The target was an AlpA family phage regulatory protein from Methylobacterium, possibly a single domain of it: MSRLAHLNPDLARRCVLGTKDAAAFIGLSVPTLRRMKDRNSIPAPIRLSERRLGWRIGDLSDWLDGRAEGLDWDAVLASRANSNNRNA

The starting design was a minibinder of 71 residues: DFNYSKEELAEIMRILKKHTPDEIEQAENLAYYIAEEKDPDVKEYNRKLLAEIFGISEKDAEYLVRVVGEQ

The two are predicted to dock like this:
Amino acid sequence: MSRLAHLNPDLARRCVLGTKDAAAFIGLSVPTLRRMKDRNSIPAPIRLSERRLGWRIGDLSDWLDGRAEGLDWDAVLASRANSNNRNA
Amino acid sequence: DFNYSKEELAEIMRILKKHTPDEIEQAENLAYYIAEEKDPDVKEYNRKLLAEIFGISEKDAEYLVRVVGEQ
Repeated sequence: MSRLAHLNPDLARRCVLGTKDAAAFIGLSVPTLRRMKDRNSIPAPIRLSERRLGWRIGDLSDWLDGRAEGLDWDAVLASRANSNNRNA
Repeated sequence: DFNYSKEELAEIMRILKKHTPDEIEQAENLAYYIAEEKDPDVKEYNRKLLAEIFGISEKDAEYLVRVVGEQ
């Protein structure tokens, strides 16, 4: 996924990854990603089609940053809602 | 660097005529990223995003992805 390095961060954040690439992005196996999705401990995916899920890169990146700071996803979401009206 | 034919460059400049050089570069970088996507559902979503971000038609976004991806 090194192709993202050429994009402006604001642009890259809006792009979507499929399940395999999303798992790789955050350093998890696909089964682990799926289990965490079912427990709502990672960002909710977007349904791309009847059979395909995707994750926004910005959500995955914020989730990773939150984990580095000891925050769960709910805490990250609360922080985003208070700090930037473009997310509203 | 991208290596367009004269016809391709003319069409790209028409599609992105209202954009700055920096924005054109970003449109090209995103188009290249999309072109390498193997999952057609992910590719379609991100191509629609390209169209939305740069205020161009989905047909023109498809053209950009194709031409840039052939580089």

The site on the target combined a largely nonpolar patch (Leu4, Leu7, Leu11, Cys15 and Val16) with strands bearing Ile46, Leu48, Ser49 and Arg52. Its other charged residues were Arg3, Arg14 and Asp21. The binder's helix 2 lay against the target's N-terminal segment, while helix 3 reached from the strands to the patch. All structures and effects on binding came from computation, not measurement, and may be mistaken. Each trial mutated the best design so far, called the reference.

## Trial 1

Q26T/L30E/E36W altered helix 2. Gln26 had hydrogen-bonded to the target backbone at His6 and Asn8, Leu30 had rested on target Leu7 and Leu11, and Glu36 had grazed target Arg3. The variant scored far below the reference and could not be placed reliably on the target. Shortening a hydrogen-bonding side chain and putting a charge against leucines were both plausible causes.

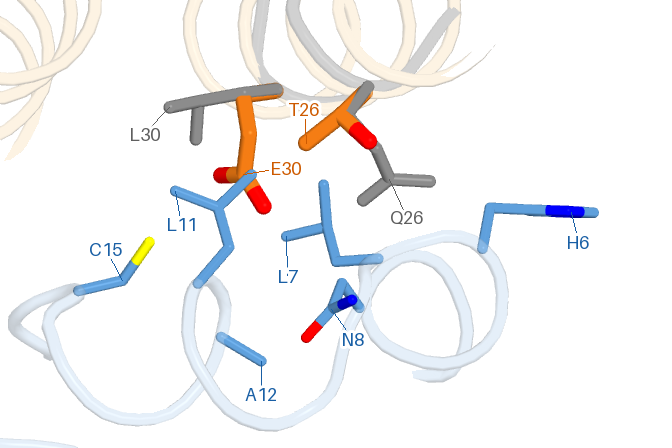
Q26T/L30E is overlaid on the reference pose near target His6, Leu7, Asn8 and Leu11, with old side chains gray, new ones orange and target residues blue. These views use one predicted model apiece and draw its polar contacts as dashes; a bond that most other predictions lack is treated as absent in the text.

## Trial 2

Q26T/Y33M/E36M replaced Gln26 and Glu36 again, along with Tyr33, which had contacted target Arg3, Leu4 and Cys15 from helix 2. The result was a large predicted loss. Thr26 touched target Leu11 but made neither backbone hydrogen bond, Met33 kept only target Leu4, and Met36 had no stable partner. The reduced contacts at 26 and 33 may both have contributed.

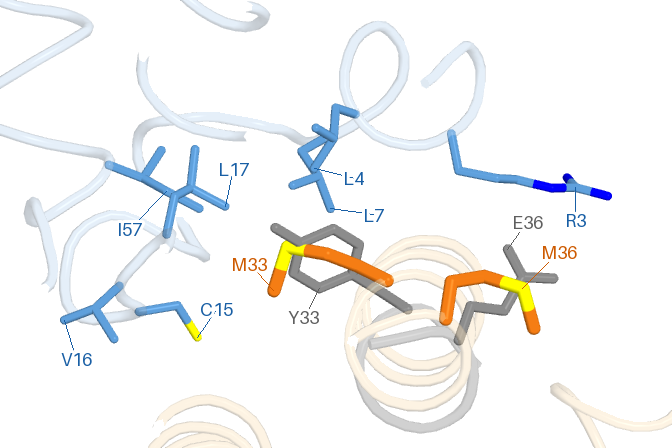
Y33M/E36M is shown with target Arg3, Leu4 and Cys15.

## Trial 3

Q26R/N29P/L49Y changed Gln26 and Asn29, both bonded to the backbone of target His6, and Leu49, which lay on target Arg14 and Cys15 from helix 3. This was predicted to impair binding severely. Tyr49 gained a hydrogen bond to the backbone of target Leu11, but Arg26 and Pro29 hardly reached the target. The lost bonds, and proline's tendency to disrupt helices, probably outweighed the new contact.

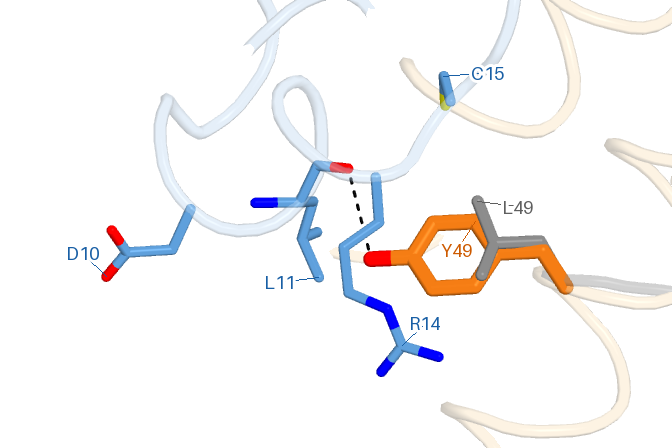
L49Y appears beside target Leu11, Arg14 and Cys15.

## Trial 4

E36Q/D41E neutralized the peripheral Glu36 and lengthened Asp41, a helix 3 residue that touched target Leu48 and Arg52 and hydrogen-bonded to target Ser49. The variant scored level with the reference and was not retained. Glu41 kept the hydrogen bond and formed a salt bridge with target Arg52, but left target Leu48; Gln36 made no lasting contact. The exchange appeared roughly even.

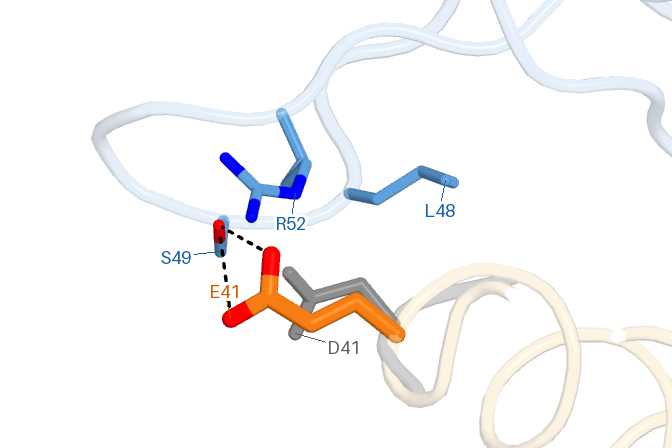
D41E is drawn with target Leu48, Ser49 and Arg52.

## Trial 5

Q26L/D41A/V42T removed the hydrogen-bonding groups of Gln26 and Asp41 and added a hydroxyl at position 42, where valine had met target Leu48. It was far inferior by the score, and no dependable binding arrangement emerged. Losing polar contacts at both ends of the site was a likely explanation.

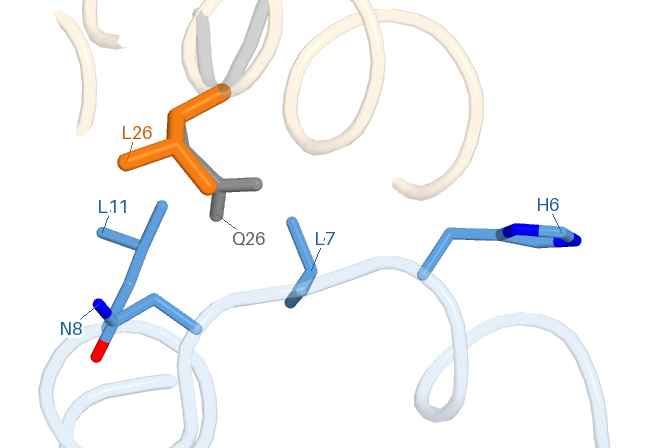
Q26L is superimposed on the reference pose beside target His6, Leu7 and Asn8.

## Trial 6

Y33F/E36Q/D41E repeated the mutations of trial 4 and removed the hydroxyl from Tyr33, the ring lying against target Arg3, Leu4 and Cys15. The variant scored above the reference and replaced it, carrying all three mutations forward. Phe33 retained target Leu4 and Cys15 but not Arg3, and Glu41 again paired with target Arg52.

Because the other two mutations had been neutral together, the comparison pointed to Y33F, at least in their company. A wholly nonpolar ring probably suited this patch better, since burying a hydroxyl without a partner costs its hydrogen bonds to water.

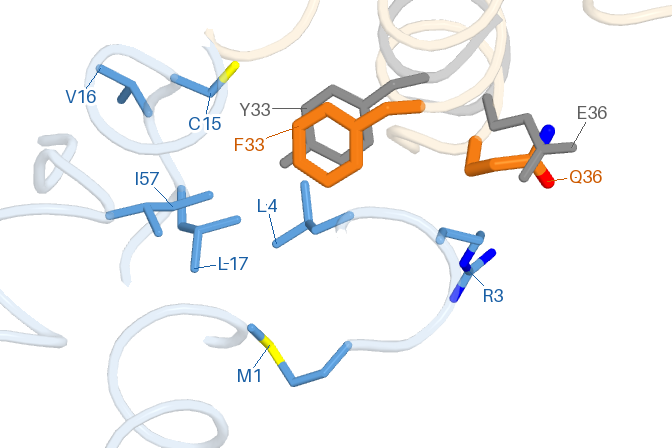
Y33F/E36Q is shown near target Arg3, Leu4, Cys15 and Leu17.

## Trial 7

Q26L/F33L/E41K replaced the backbone-binding Gln26, the ring on target Leu4 and Cys15, and the glutamate paired with target Arg52. A large predicted loss followed, with the binder's position left uncertain. Leu26 could not supply side-chain hydrogen bonds, Leu33 offered less surface, and Lys41 would have faced a like charge. Any of these could have mattered.

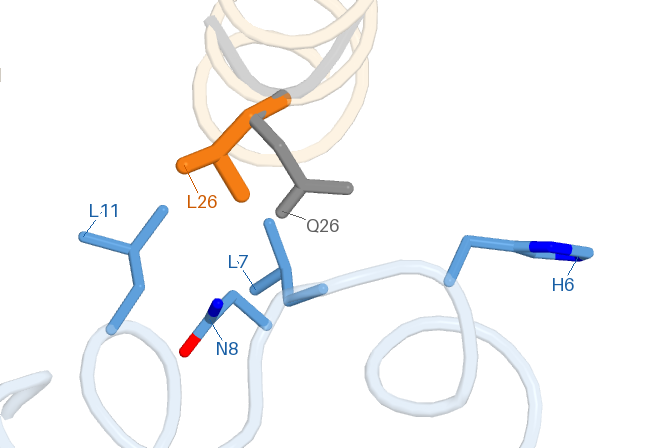
Q26L is laid over the reference pose with target His6, Leu7, Asn8 and Leu11.

## Trial 8

E52D/F54W altered helix 3, where Glu52 formed a salt bridge with target Arg14 and Phe54 brushed target Leu11. Predicted binding was essentially unchanged, and the reference stood. The shorter Asp52 lost the salt bridge, whereas the larger Trp54 settled against target Leu11. The effects may have cancelled, or both may have been small.

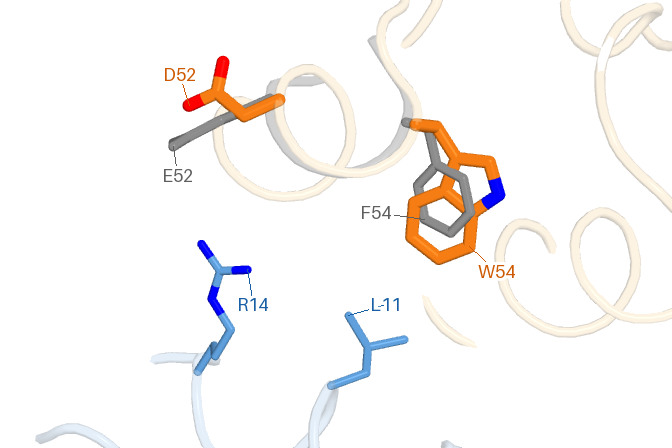
E52D/F54W appears with target Leu11 and Arg14.

## Trial 9

L30W/N46I replaced Leu30, in contact with target Leu7, and Asn46, which hydrogen-bonded from helix 3 to the backbone of target Val16. The pair scored far below the reference and gave no trustworthy complex. Tryptophan may have been too bulky for the space, and isoleucine had no polar side-chain group to offer the target backbone.

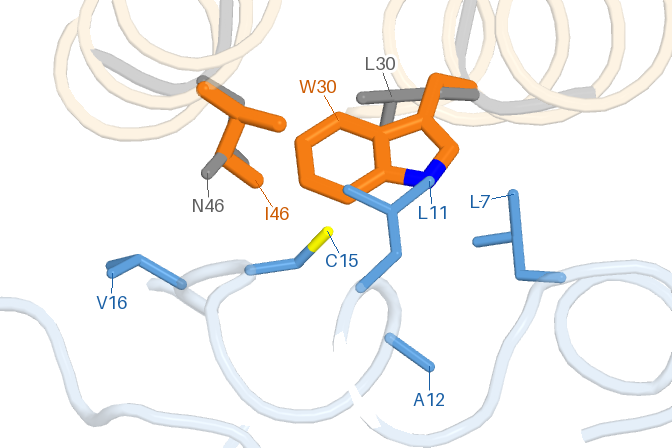
L30W/N46I is overlaid on the reference pose near target Leu7, Leu11, Cys15 and Val16.

## Trial 10

D39W/N46H/L49S changed the loop residue Asp39, salt-bridged to target Arg52, together with Asn46 on target Val16 and Leu49 on target Arg14 and Cys15. The mutations were predicted to impair binding greatly, and the contacts could not be assigned with confidence. Histidine may not have reproduced asparagine's bonding geometry, while serine would have given up most of leucine's nonpolar surface.

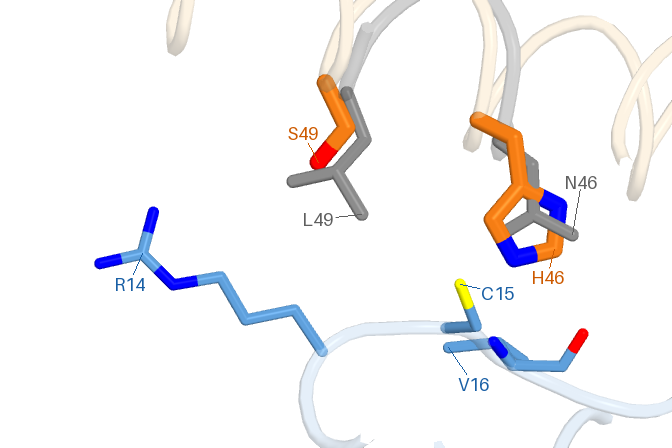
N46H/L49S is drawn beside target Arg14, Cys15 and Val16.

## Trial 11

Q26F/L30I/V42N exchanged Gln26 and Leu30, both touching target Leu7, and Val42, which now lay against target Leu17 and Leu48. By the score the variant was far inferior, and its placement was unresolved. Phe26 could not make glutamine's hydrogen bonds, and Asn42 would have put an amide among leucines, so the polarity was probably mismatched in two places.

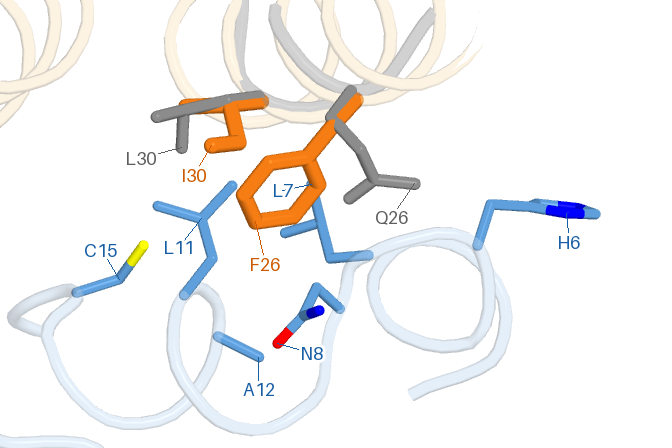
Q26F/L30I is superimposed on the reference pose with target His6, Leu7, Asn8 and Leu11.

## Trial 12

Q26R/N46Y substituted larger polar residues for two amides, Gln26 at the target's His6 and Asn8 backbone and Asn46 at its Val16 backbone. The predicted loss was large, with no well-defined complex. Arginine and tyrosine can both form hydrogen bonds, which suggested that length and geometry mattered as well as polarity at one or both positions.

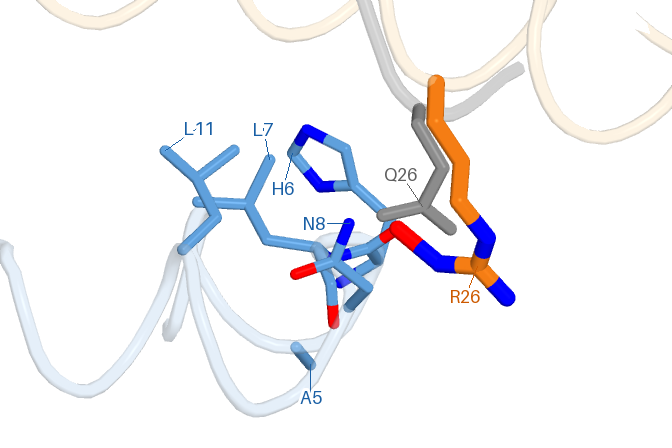
Q26R is shown beside target His6, Leu7 and Asn8.

## Trial 13

N29F/I53V replaced Asn29, which touched target His6 and Leu7 and bonded to the backbone of the former, and Ile53, which met target Leu11 and Arg14 from helix 3. The pair was predicted to improve binding, and both mutations entered the reference. Phe29 lay against target His6 and Leu7 without the hydrogen bond, while Val53 kept only target Leu11. The ring's broad surface may have more than repaid the lost bond, although neither mutation was tested alone.

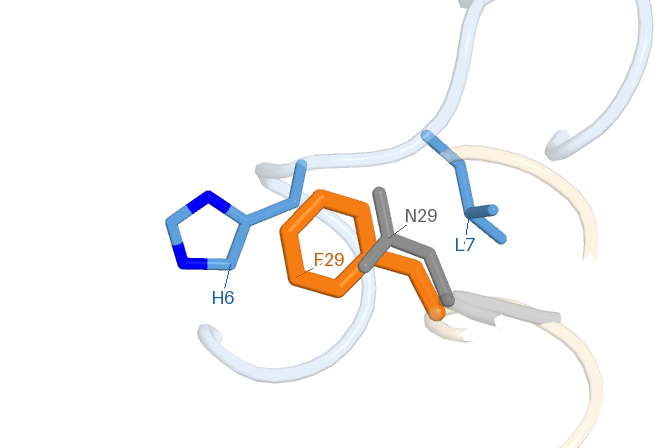
N29F appears with target His6 and Leu7.

## Trial 14

F33H/E37V/E52I changed Phe33 on target Leu4 and Cys15, the loop residue Glu37 near the similarly charged target Asp21, and Glu52, the partner of target Arg14. The variant scored far below the reference and had no reliable orientation on the target. A polar ring in the nonpolar patch and the loss of a salt bridge probably cost more than any relief of repulsion returned.

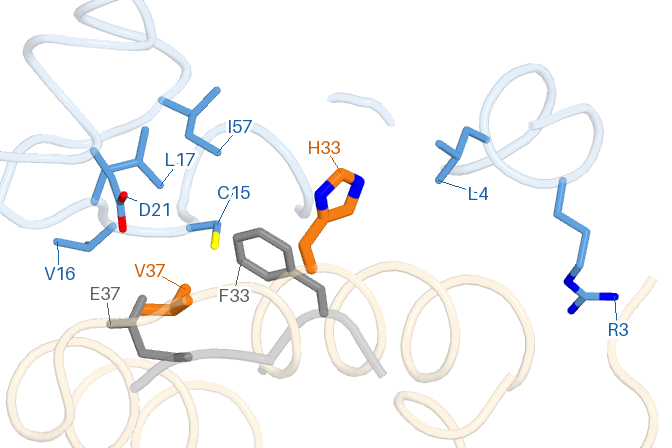
F33H/E37V is drawn with target Leu4, Cys15, Leu17 and Asp21.

## Trial 15

E37R/V42S/F54Q reversed the charge near target Asp21 and replaced Val42, on target Leu17 and Leu48, and Phe54, on target Leu11. The score hardly moved, so the reference was kept. Arg37 formed a salt bridge with target Asp21, but Ser42 retained only target Leu17 and Gln54 had no consistent contact. Among other shifts, Asp39 lost its salt bridge to target Arg52 and Glu41 its bond to target Ser49. These losses may have offset a useful charge pair.

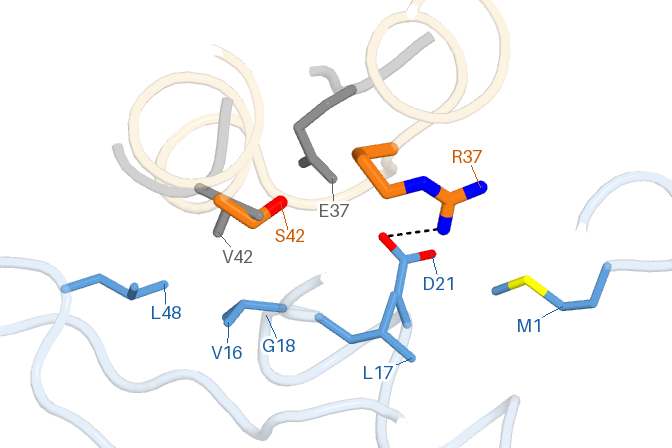
E37R/V42S is shown near target Leu17, Asp21 and Leu48.

## Trial 16

D1S/K17R/D39I altered three binder loop residues. Asp1 and Lys17 had no persistent contact with the target, whereas Asp39 paired with target Arg52. The variant was superior by the score and became the reference, with all three mutations. Ile39 rested against target Arg52, Glu41 added packing against target Ser49, and the binder's Ser1 and Arg17 stayed out of the interface.

Arginine has a nonpolar stretch as well as a charged tip, so isoleucine may have covered it while Glu41 supplied the countercharge. The contacts could not explain any contribution from the other two mutations, but did not exclude one.

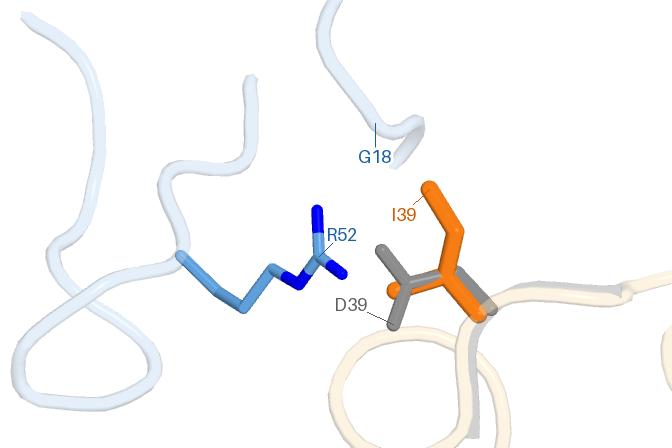
D39I appears beside target Gly18 and Arg52.

## Trial 17

E41W/V42W/Y45Q remodelled helix 3, where Glu41 engaged target Ser49 and Arg52, Val42 met target Leu17 and Leu48, and Tyr45 covered target Val16 and Leu48. It produced a large predicted loss and no credible binding mode. Adjacent tryptophans probably crowded the target's strands, while the salt bridge and the tyrosine's packing surface were also sacrificed.

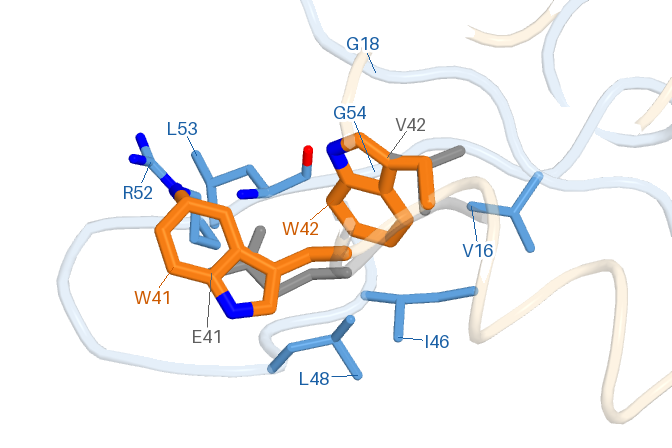
E41W/V42W is drawn with target Val16, Ile46, Leu48 and Arg52.

## The design and its interface

The best design overall was that of trial 16: SFNYSKEELAEIMRILRKHTPDEIEQAEFLAYFIAQEKIPEVKEYNRKLLAEVFGISEKDAEYLVRVVGEQ

It carried D1S/K17R/N29F/Y33F/E36Q/D39I/D41E/I53V, scored far above the starting design, and had a confidently predicted interface.

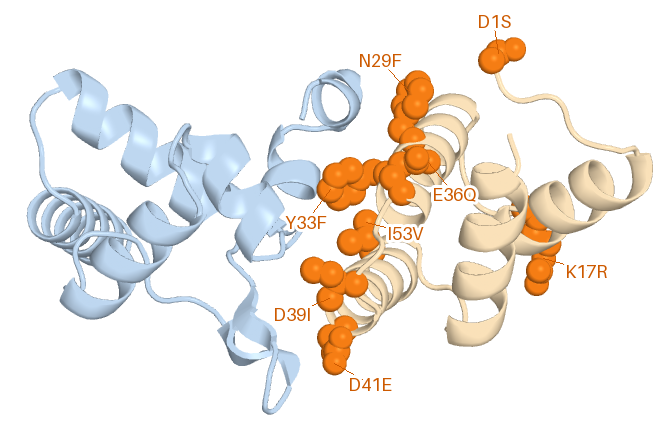
The whole final complex is shown with the target pale blue, the binder pale orange and the side chains that differ from the start as orange spheres.

The predictions favored a nonpolar binder face with amides placed to meet the target backbone: Gln26 at target His6 and Asn8, and Asn46 at target Val16. Every variant that replaced either amide scored far lower, though always with other mutations present. On helix 2, the favored face set Phe29, Leu30 and Phe33 against target Leu4, His6, Leu7, Leu11 and Cys15, with the clearest evidence for phenylalanine over tyrosine at 33. On helix 3, Val42 and Tyr45 covered target Val16, Leu17 and Leu48, while Leu49, Val53 and Phe54 covered target Leu11, Arg14 and Cys15.

Around this face, the predictions favored Glu41 together with a nonpolar Ile39 at target Arg52. Glu52 paired with target Arg14, although one variant lost that bridge without a net penalty. The changes to avoid, as judged from combined mutations, were replacing the amides at 26 and 46, putting proline in helix 2, adding charge or great bulk at 30, abandoning the nonpolar ring at 33, and placing a positive charge at 41 or paired bulky rings at 41 and 42.